The target is a putative pre-16S rRNA nuclease from Eubacteriales, possibly a single domain of the protein: MRILALDYGSKTVGLAITDPLGIIVQPLKTIWREREGKLRKTVEEIQETCKEYQVEELVLGYPCHMDGSEGERVERVLAFQEMLQKKIELPIHLYDERLSTMEAEEILRENGVPKDRQKEVLDQVAAQVILEDYLRNREEG

The starting design is a 72-residue minibinder: MSVLGEVFFELQKAFRKVVIRKMVKGESDEEAVREFRRLAKEVVKEYEKELSDSAKERVEKVIRRMEEEIRQ

Backbone model:
């Protein structure tokens, strides 16, 4: 079962994916865009990725606690989810990712990744953390 | 979380560490596999007394698959 995780950012979406058995989690890529609201090509690339890898499920990082600034981020993630759902007929599960970027930054520091190199992989590693945590907390019968 | 689940989670963390280093530092597939094997042996050693023979076989199967993924 291939699962694709998405880390929505202001100008990026980080992608991570499972192997066909849903056991091993790998970083996949980062999709870049010019502006936060310019999502059409991003959604199309995600749709193509889902087809290429025969993805059966998506996991979208979702900040579930709100204050004024966080409320705007939540609304943008929910709008992104709706855009995805119009083009992709797969289940999209929201997963609480409040700490995923901070955890990804810590992982990169602990592995000795220089700060100037961290930007290259940060969003993919954040998506990887989301997917790892999703799988760990998911009950399977 | 079961003991087997704990082992798989620790293996996933070791796998992640090695894949990140390969992506950023340009290590060869074989350098990355050697480091992963070292980390995986440490994980297995920590849990070996708590694993049945069948669980050990499942763990070794996943380790080999992780090595294959590193080479891709």
């Amino acid at each position: 079962m291939r699962i694709l995780a998405l880390d929505y950012g202001s100008k990026t979406v980080g992608l991570a994916i499972t192997d066909p058995l849903g056991i091993i989690v790998q970083p996949l890529k980062t999709i870049w865009r010019e502006r936060e609201g310019k999502l059409r090509k991003t959604v199309e690339e995600i749709q193509e990725t889902c087809k290429e890898y025969q993805v059966e499920e998506l996991v979208l990082g979702y900040p579930c606690h709100m204050d004024g600034s966080e409320g705007e981020r939540v609304e943008r993630v929910l709008a992104f989810q709706e855009m995805l759902q119009k083009k992709i007929e797969l289940p999209i599960h929201l997963y609480d990712e409040r700490l995923s970027t901070m955890e990804a930054e810590e992982i990169l520091r602990e592995n000795g990744v220089p700060k100037d190199r961290q930007k290259e992989v940060l969003d993919q590693v954040a998506a990887q953390v989301i997917l790892e945590d999703y799988l760990r907390n998911r009950e399977e019968g | 979380m079961s003991v087997l689940g704990e082992v798989f989670f620790e293996l996933q963390k070791a796998f992640r560490k090695v894949v990140i280093r390969k992506m950023v530092k340009g290590e060869s597939d074989e350098e990355a596999v050697r480091e992963f094997r070292r980390l995986a042996k440490e994980v297995v050693k920590e849990y070996e007394k708590e694993l049945s023979d069948s669980a050990k076989e499942r763990v070794e199967k996943v380790i080999r698959r992780m090595e294959e993924e590193i080479r891709q």

The site combines a loop and strand of the target, from Asp19 to Pro27, with a helical surface that includes Ile107, Asn111, Val121, Glu132 and Arg136. The binder's first helix lies across both regions, with its Arg16 forming a salt bridge to target Glu132. Its third helix meets the loop and strand, where binder Arg65 pairs with target Asp19. All structures and outcomes here are computed rather than measured, so real binding may differ. Each candidate is compared with the baseline, the best design up to that point.

## Candidate 1: positions 12, 21 and 23

With p.Gln12His + p.Arg21Tyr + p.Met23Val, the design is expected to be a much weaker binder. In the starting helix, Gln12 hydrogen-bonds to target Glu132 and the backbone of Val25, Met23 rests against target Pro27 and Val121, and Arg21 only grazes target Asn111. The mutant cannot be placed reliably on the target, so its contacts cannot be read and no single mutation can be blamed.

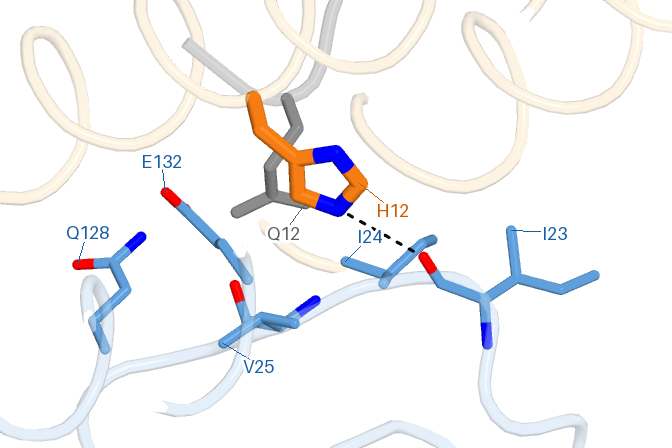
Close-up of p.Gln12His near target Ile23, Val25 and Glu132, with the old side chain in gray, the new one in orange and target residues in blue. Dashes in these pictures mark polar contacts in a single prediction; a bond that most other predictions lack is treated as absent in the text.

## Candidate 2: position 12

The mutation p.Gln12Asn is predicted to be beneficial. The shorter amide gives up the hydrogen bond to target Glu132 but stays in contact with it, and now bonds to the backbone of Ile23 as well as Val25. An amide can both donate and accept hydrogen bonds, and asparagine seems to hold it at a better distance for this stretch of main chain. Binder Phe8 and Phe9 also gain contacts with target Ile23 and Glu132, respectively. This candidate becomes the baseline.

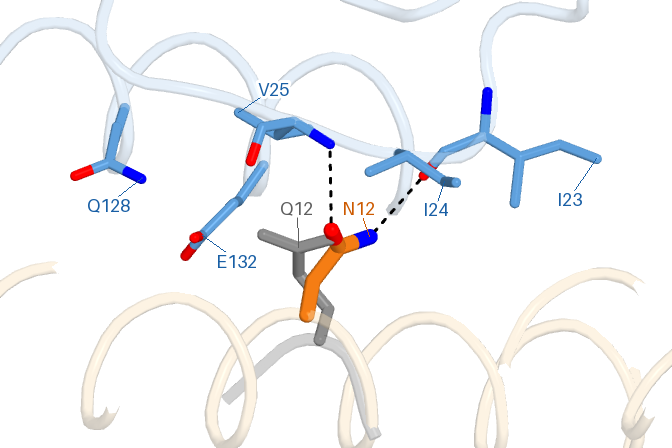
The p.Gln12Asn site with target Ile23, Ile24, Val25 and Glu132.

## Candidate 3: position 5

On introducing p.Gly5Gln, the modelled interaction gets stronger. Gly5, early in the first helix, scarcely reaches target Glu139, whereas glutamine hydrogen-bonds to the backbone of target Leu135, Arg136 and Arg138. These residues lie where a target helix ends, a place that typically leaves carbonyls free for a side-chain donor. The new bonds plausibly outweigh the one lost between binder Ser2 and target Glu139. Gln5 joins Asn12 in the baseline.

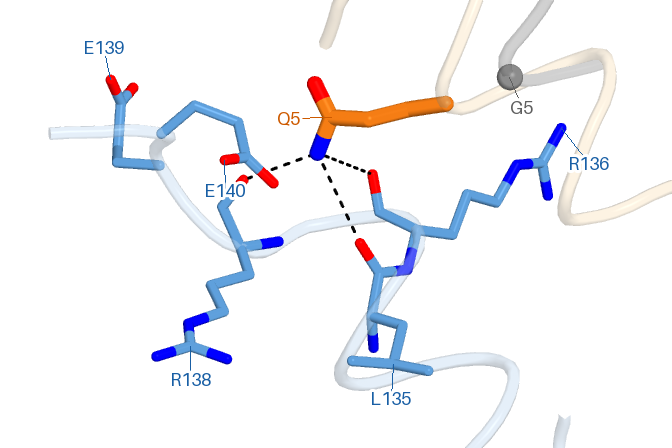
The p.Gly5Gln site with target Leu135, Arg136, Arg138 and Glu139.

## Candidate 4: position 21

The substitution p.Arg21Thr is predicted to be neutral. Both side chains only brush target Asn111, which suggests that length and charge matter little at this edge of the interface. The baseline keeps Arg21.

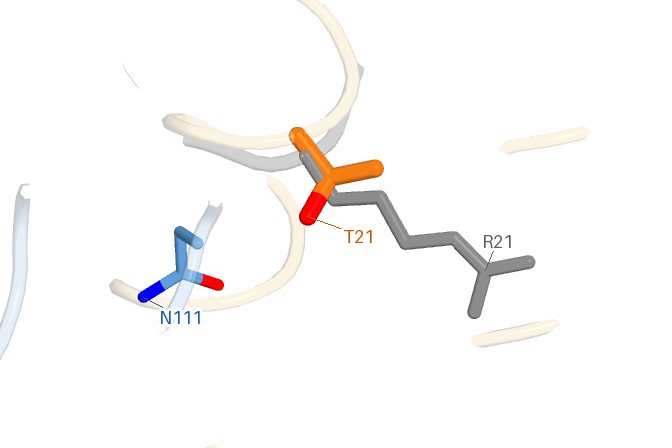
The p.Arg21Thr site with target Asn111.

## Candidate 5: positions 1, 12 and 21

Together, p.Met1Gln + p.Asn12Gln + p.Arg21Leu are expected to reduce affinity sharply. The binder's first residue leaves target Arg136 and only skims Glu140, while Leu21 settles against target Asn111. Gln12 regains target Glu132 as a hydrogen-bond partner at the expense of the Ile23 backbone, and binder Gln5 loses its bonds to the target backbone. These polar losses may explain the decline, but the mutations cannot be separated here, and none is retained.

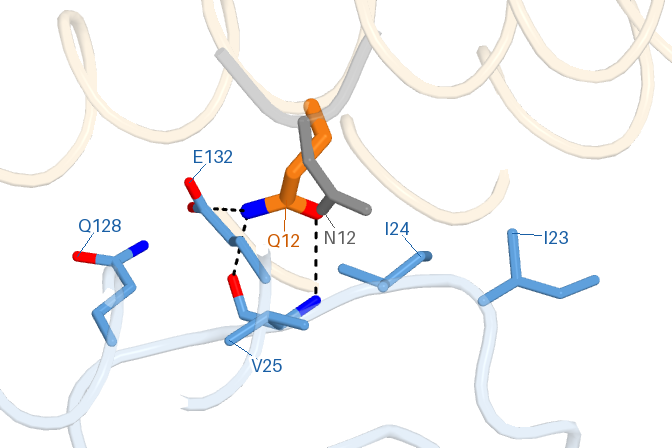
The p.Asn12Gln site with target Ile23, Val25 and Glu132.

## Candidate 6: position 9

The change p.Phe9Gln is predicted to be strongly deleterious. Phe9 in the first helix lies against target Glu132 and Arg136, but glutamine keeps only Arg136, and binder Gln5 again loses its backbone bonds. Charged side chains have nonpolar stems, and a flat ring probably covers them better than a flexible amide does, perhaps steadying Gln5 a turn away. Phe9 stays.

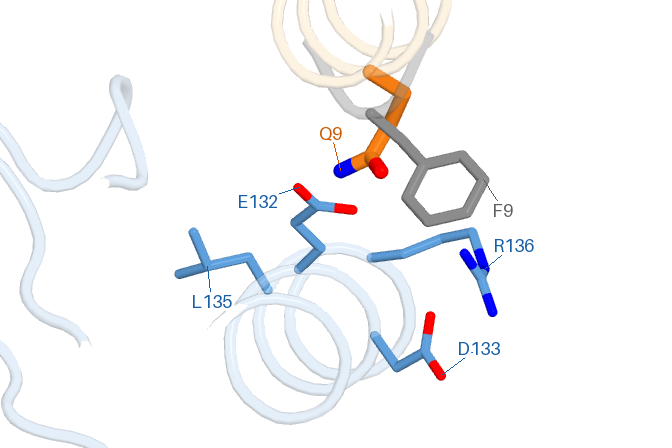
The p.Phe9Gln site with target Glu132, Asp133, Leu135 and Arg136.

## Candidate 7: position 15

A design carrying p.Phe15Val is expected to be a far weaker binder. From the middle of the first helix, Phe15 reaches target Ile24 and Gln26, whereas valine makes no persistent contact with the target. Hydrophobicity without reach appears insufficient, and the baseline is unchanged.

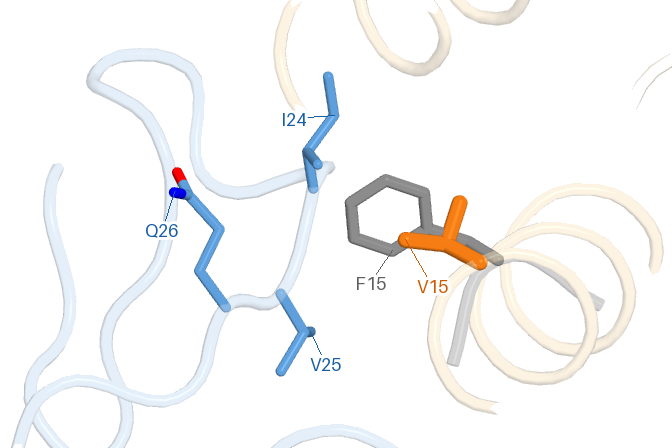
The p.Phe15Val site with target Ile24, Val25 and Gln26.

## Candidate 8: positions 8, 12 and 17

With p.Phe8Tyr + p.Asn12Gln + p.Lys17Arg, the modelled interaction gets much weaker. Tyr8 preserves the contact with target Ile23, and Arg17 is as marginal to target Asn111 as lysine was. Gln12 once more trades the Ile23 backbone for Glu132, while binder Gln5 loses its bonds to target Leu135 and Arg136, and binder Met1 leaves Arg136. Gln12 is a suspect, being shared with candidate 5, but it is not isolated here. The combination is discarded.

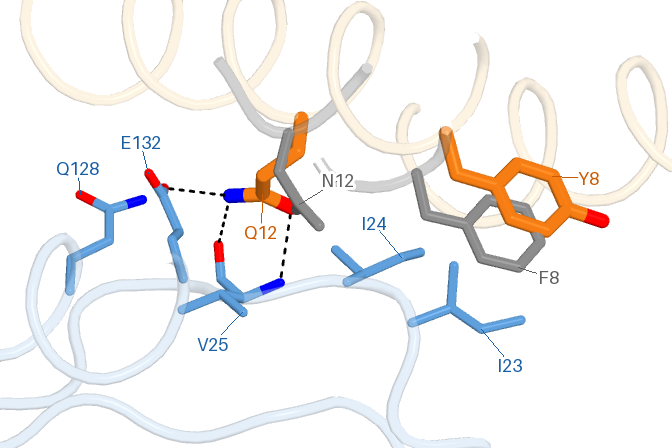
The p.Asn12Gln and p.Phe8Tyr sites with target Ile23, Val25 and Glu132.

## Candidate 9: position 8

The mutation p.Phe8Met is expected to reduce affinity. Methionine still contacts target Ile23, yet binder Gln5 no longer bonds to the backbone of target Leu135 and Arg136. A rigid ring may support this end of the first helix better than a flexible chain, so Phe8 is kept.

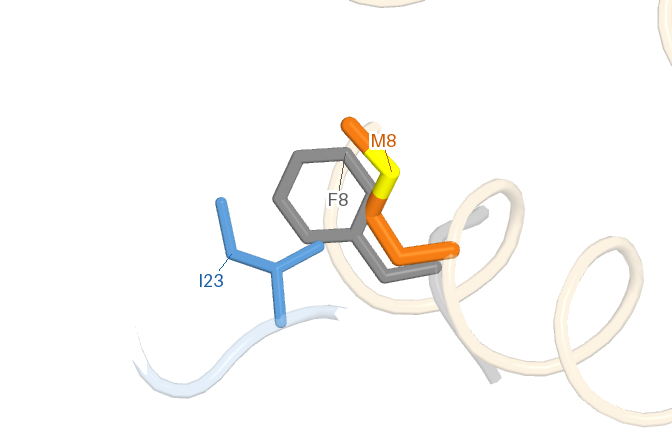
The p.Phe8Met site with target Ile23.

## Candidate 10: position 20

For p.Ile20Lys, the predicted effect is deleterious. In the baseline, Ile20 lies against target Asn111. Lysine keeps that contact, adds Val121 and Ile107, and hydrogen-bonds to the Ile107 backbone, but binder Arg16 and Met23 lose Ile107 and Val121, respectively. Lysine thus seems to displace its neighbours while bringing a charge into a largely nonpolar patch. Ile20 remains.

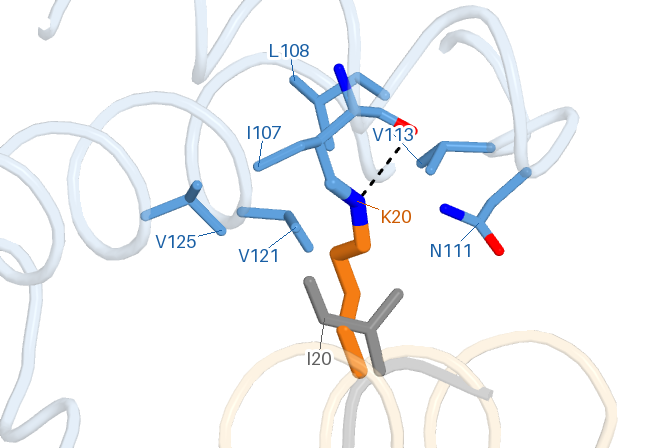
The p.Ile20Lys site with target Ile107, Leu108, Asn111 and Val121.

## Candidate 11: position 8

The modelled interaction gets weaker with p.Phe8Val. Valine hardly reaches target Ile23, and binder Gln5 loses its bond to target Leu135, although binder Val19 and Ile20 pick up target Pro27 and Val125. Taken with the methionine result, this suggests that both the size and the shape of the ring matter. The baseline stands.

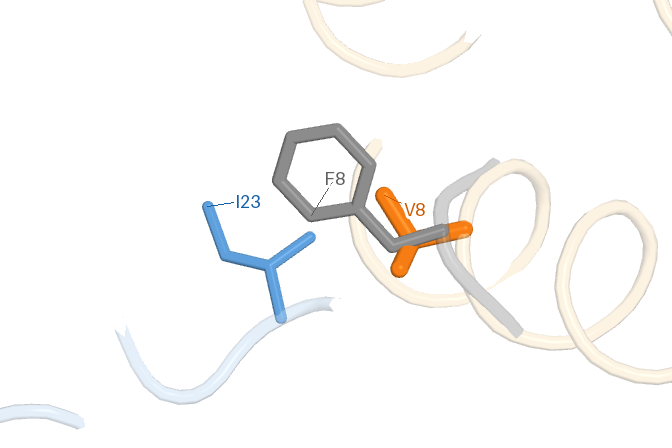
The p.Phe8Val site with target Ile23.

## Candidate 12: position 15

Introducing p.Phe15Thr is expected to give a weaker binder. Like valine, threonine is short and β-branched, and it sustains neither of the ring's contacts with target Ile24 and Gln26. Lost reach fits both results, though the contacts do not explain why threonine costs less. Phe15 is retained.

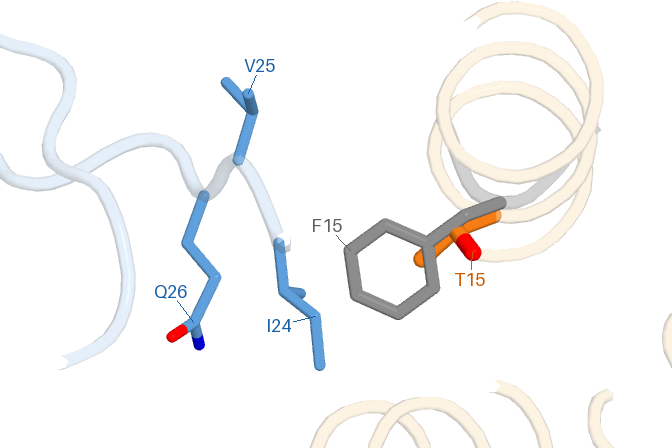
The p.Phe15Thr site with target Ile24, Val25 and Gln26.

## Candidate 13: positions 9, 12 and 65

The combination p.Phe9Glu + p.Asn12Val + p.Arg65Leu is predicted to be highly deleterious. No dependable binding arrangement emerges, so only the chemistry can be considered. Glu9 replaces a ring with a negative charge near target Glu132, and Val12 has no amide for the target backbone. Leu65, in the third helix, cannot form arginine's salt bridge with target Asp19. Any of these could contribute, and none is carried forward.

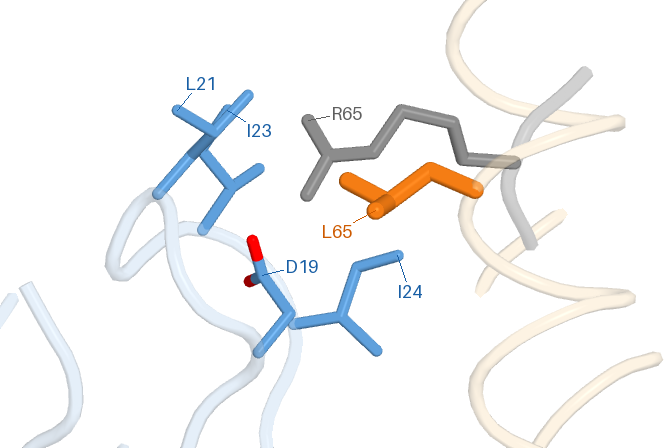
The p.Arg65Leu site with target Asp19, Leu21, Ile23 and Ile24.

## Candidate 14: positions 1, 17 and 24

Jointly, p.Met1His + p.Lys17Arg + p.Val24Phe are expected to enhance affinity. His1 keeps methionine's contact with target Arg136 and adds a hydrogen bond to Asn137. Arg17 hydrogen-bonds to target Asn111, which lysine only grazed. Late in the first helix, Phe24 spans target Val113, Arg117 and Val121, where the baseline valine met only Val113, although binder Met23 loses Val121. Broader nonpolar coverage and the new polar contacts may each help, but their shares are unknown. All three mutations enter the baseline.

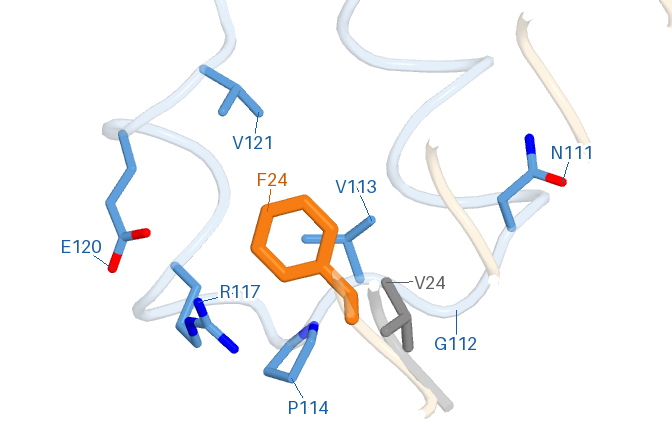
The p.Val24Phe site with target Val113, Arg117 and Val121.

## Candidate 15: position 66

After p.Met66Pro, the modelled interaction is far weaker. Proline still touches target Ile24, as methionine did, but binder Arg65 loses Ile24 and binder Glu69 loses both its hydrogen bond and its packing with target Gln26. Proline lacks the backbone NH needed within a helix, so it probably distorts the third helix and shifts these neighbours. Met66 stays.

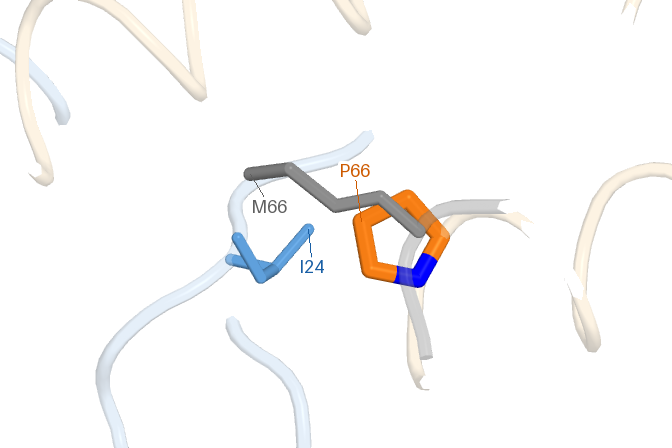
The p.Met66Pro site with target Ile24.

## Candidate 16: position 12

Alone, p.Asn12Gln is expected to reduce affinity greatly. The longer amide again exchanges the backbone of target Ile23 for the side chain of Glu132. Binder Gln5 loses its bond to target Arg136, and a new bond from binder Arg21 to target Asn111 does not appear to compensate. This mirrors candidate 2 and suggests that Gln12 contributed to the declines in candidates 5 and 8. Asn12 is kept.

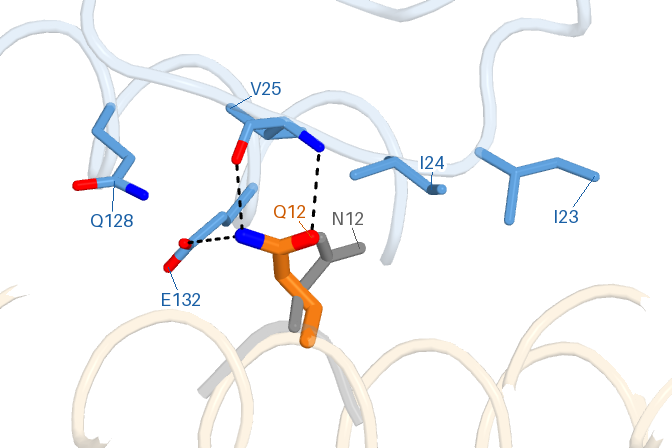
The p.Asn12Gln site with target Ile23, Ile24, Val25 and Glu132.

## What the target favours

The best design is candidate 14, which carries p.Met1His + p.Gly5Gln + p.Asn12Gln's reverse, p.Gln12Asn, + p.Lys17Arg + p.Val24Phe. It has a confidently modelled interface and is expected to be a much stronger binder than the start. Its sequence is: HSVLQEVFFELNKAFRRVVIRKMFKGESDEEAVREFRRLAKEVVKEYEKELSDSAKERVEKVIRRMEEEIRQ

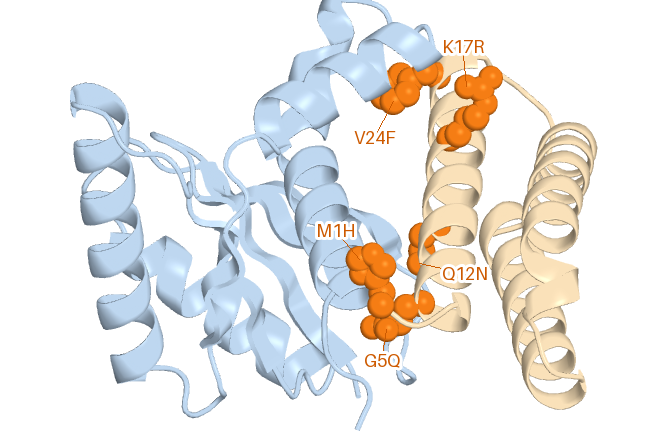
The final complex, with the target in pale blue, the binder in pale orange and side chains that differ from the start as orange spheres.

The predictions favour binder amides that meet the target's backbone: asparagine at position 12 for Ile23 and Val25, and glutamine at 5 for Leu135, Arg136 and Arg138. Between and beyond them, they favour phenylalanine at 8 against target Ile23, at 9 against Glu132 and Arg136, and at 15 against Ile24 and Gln26. Position 20, beside target Leu108 in the final model, prefers isoleucine to lysine, while position 21 tolerates threonine. His1, Arg17 and Phe24 are supported only as a group.

Salt bridges from binder Glu6, Arg16 and Arg65 to target Arg136, Glu132 and Asp19, respectively, complete the modelled interface, along with the third helix's contacts to target Ile24 and Gln26, although the bridges are not tested individually. The predictions argue against lengthening the amide at 12, replacing the rings at 8, 9 and 15 with small or flexible side chains, putting lysine at 20, and placing proline within the third helix.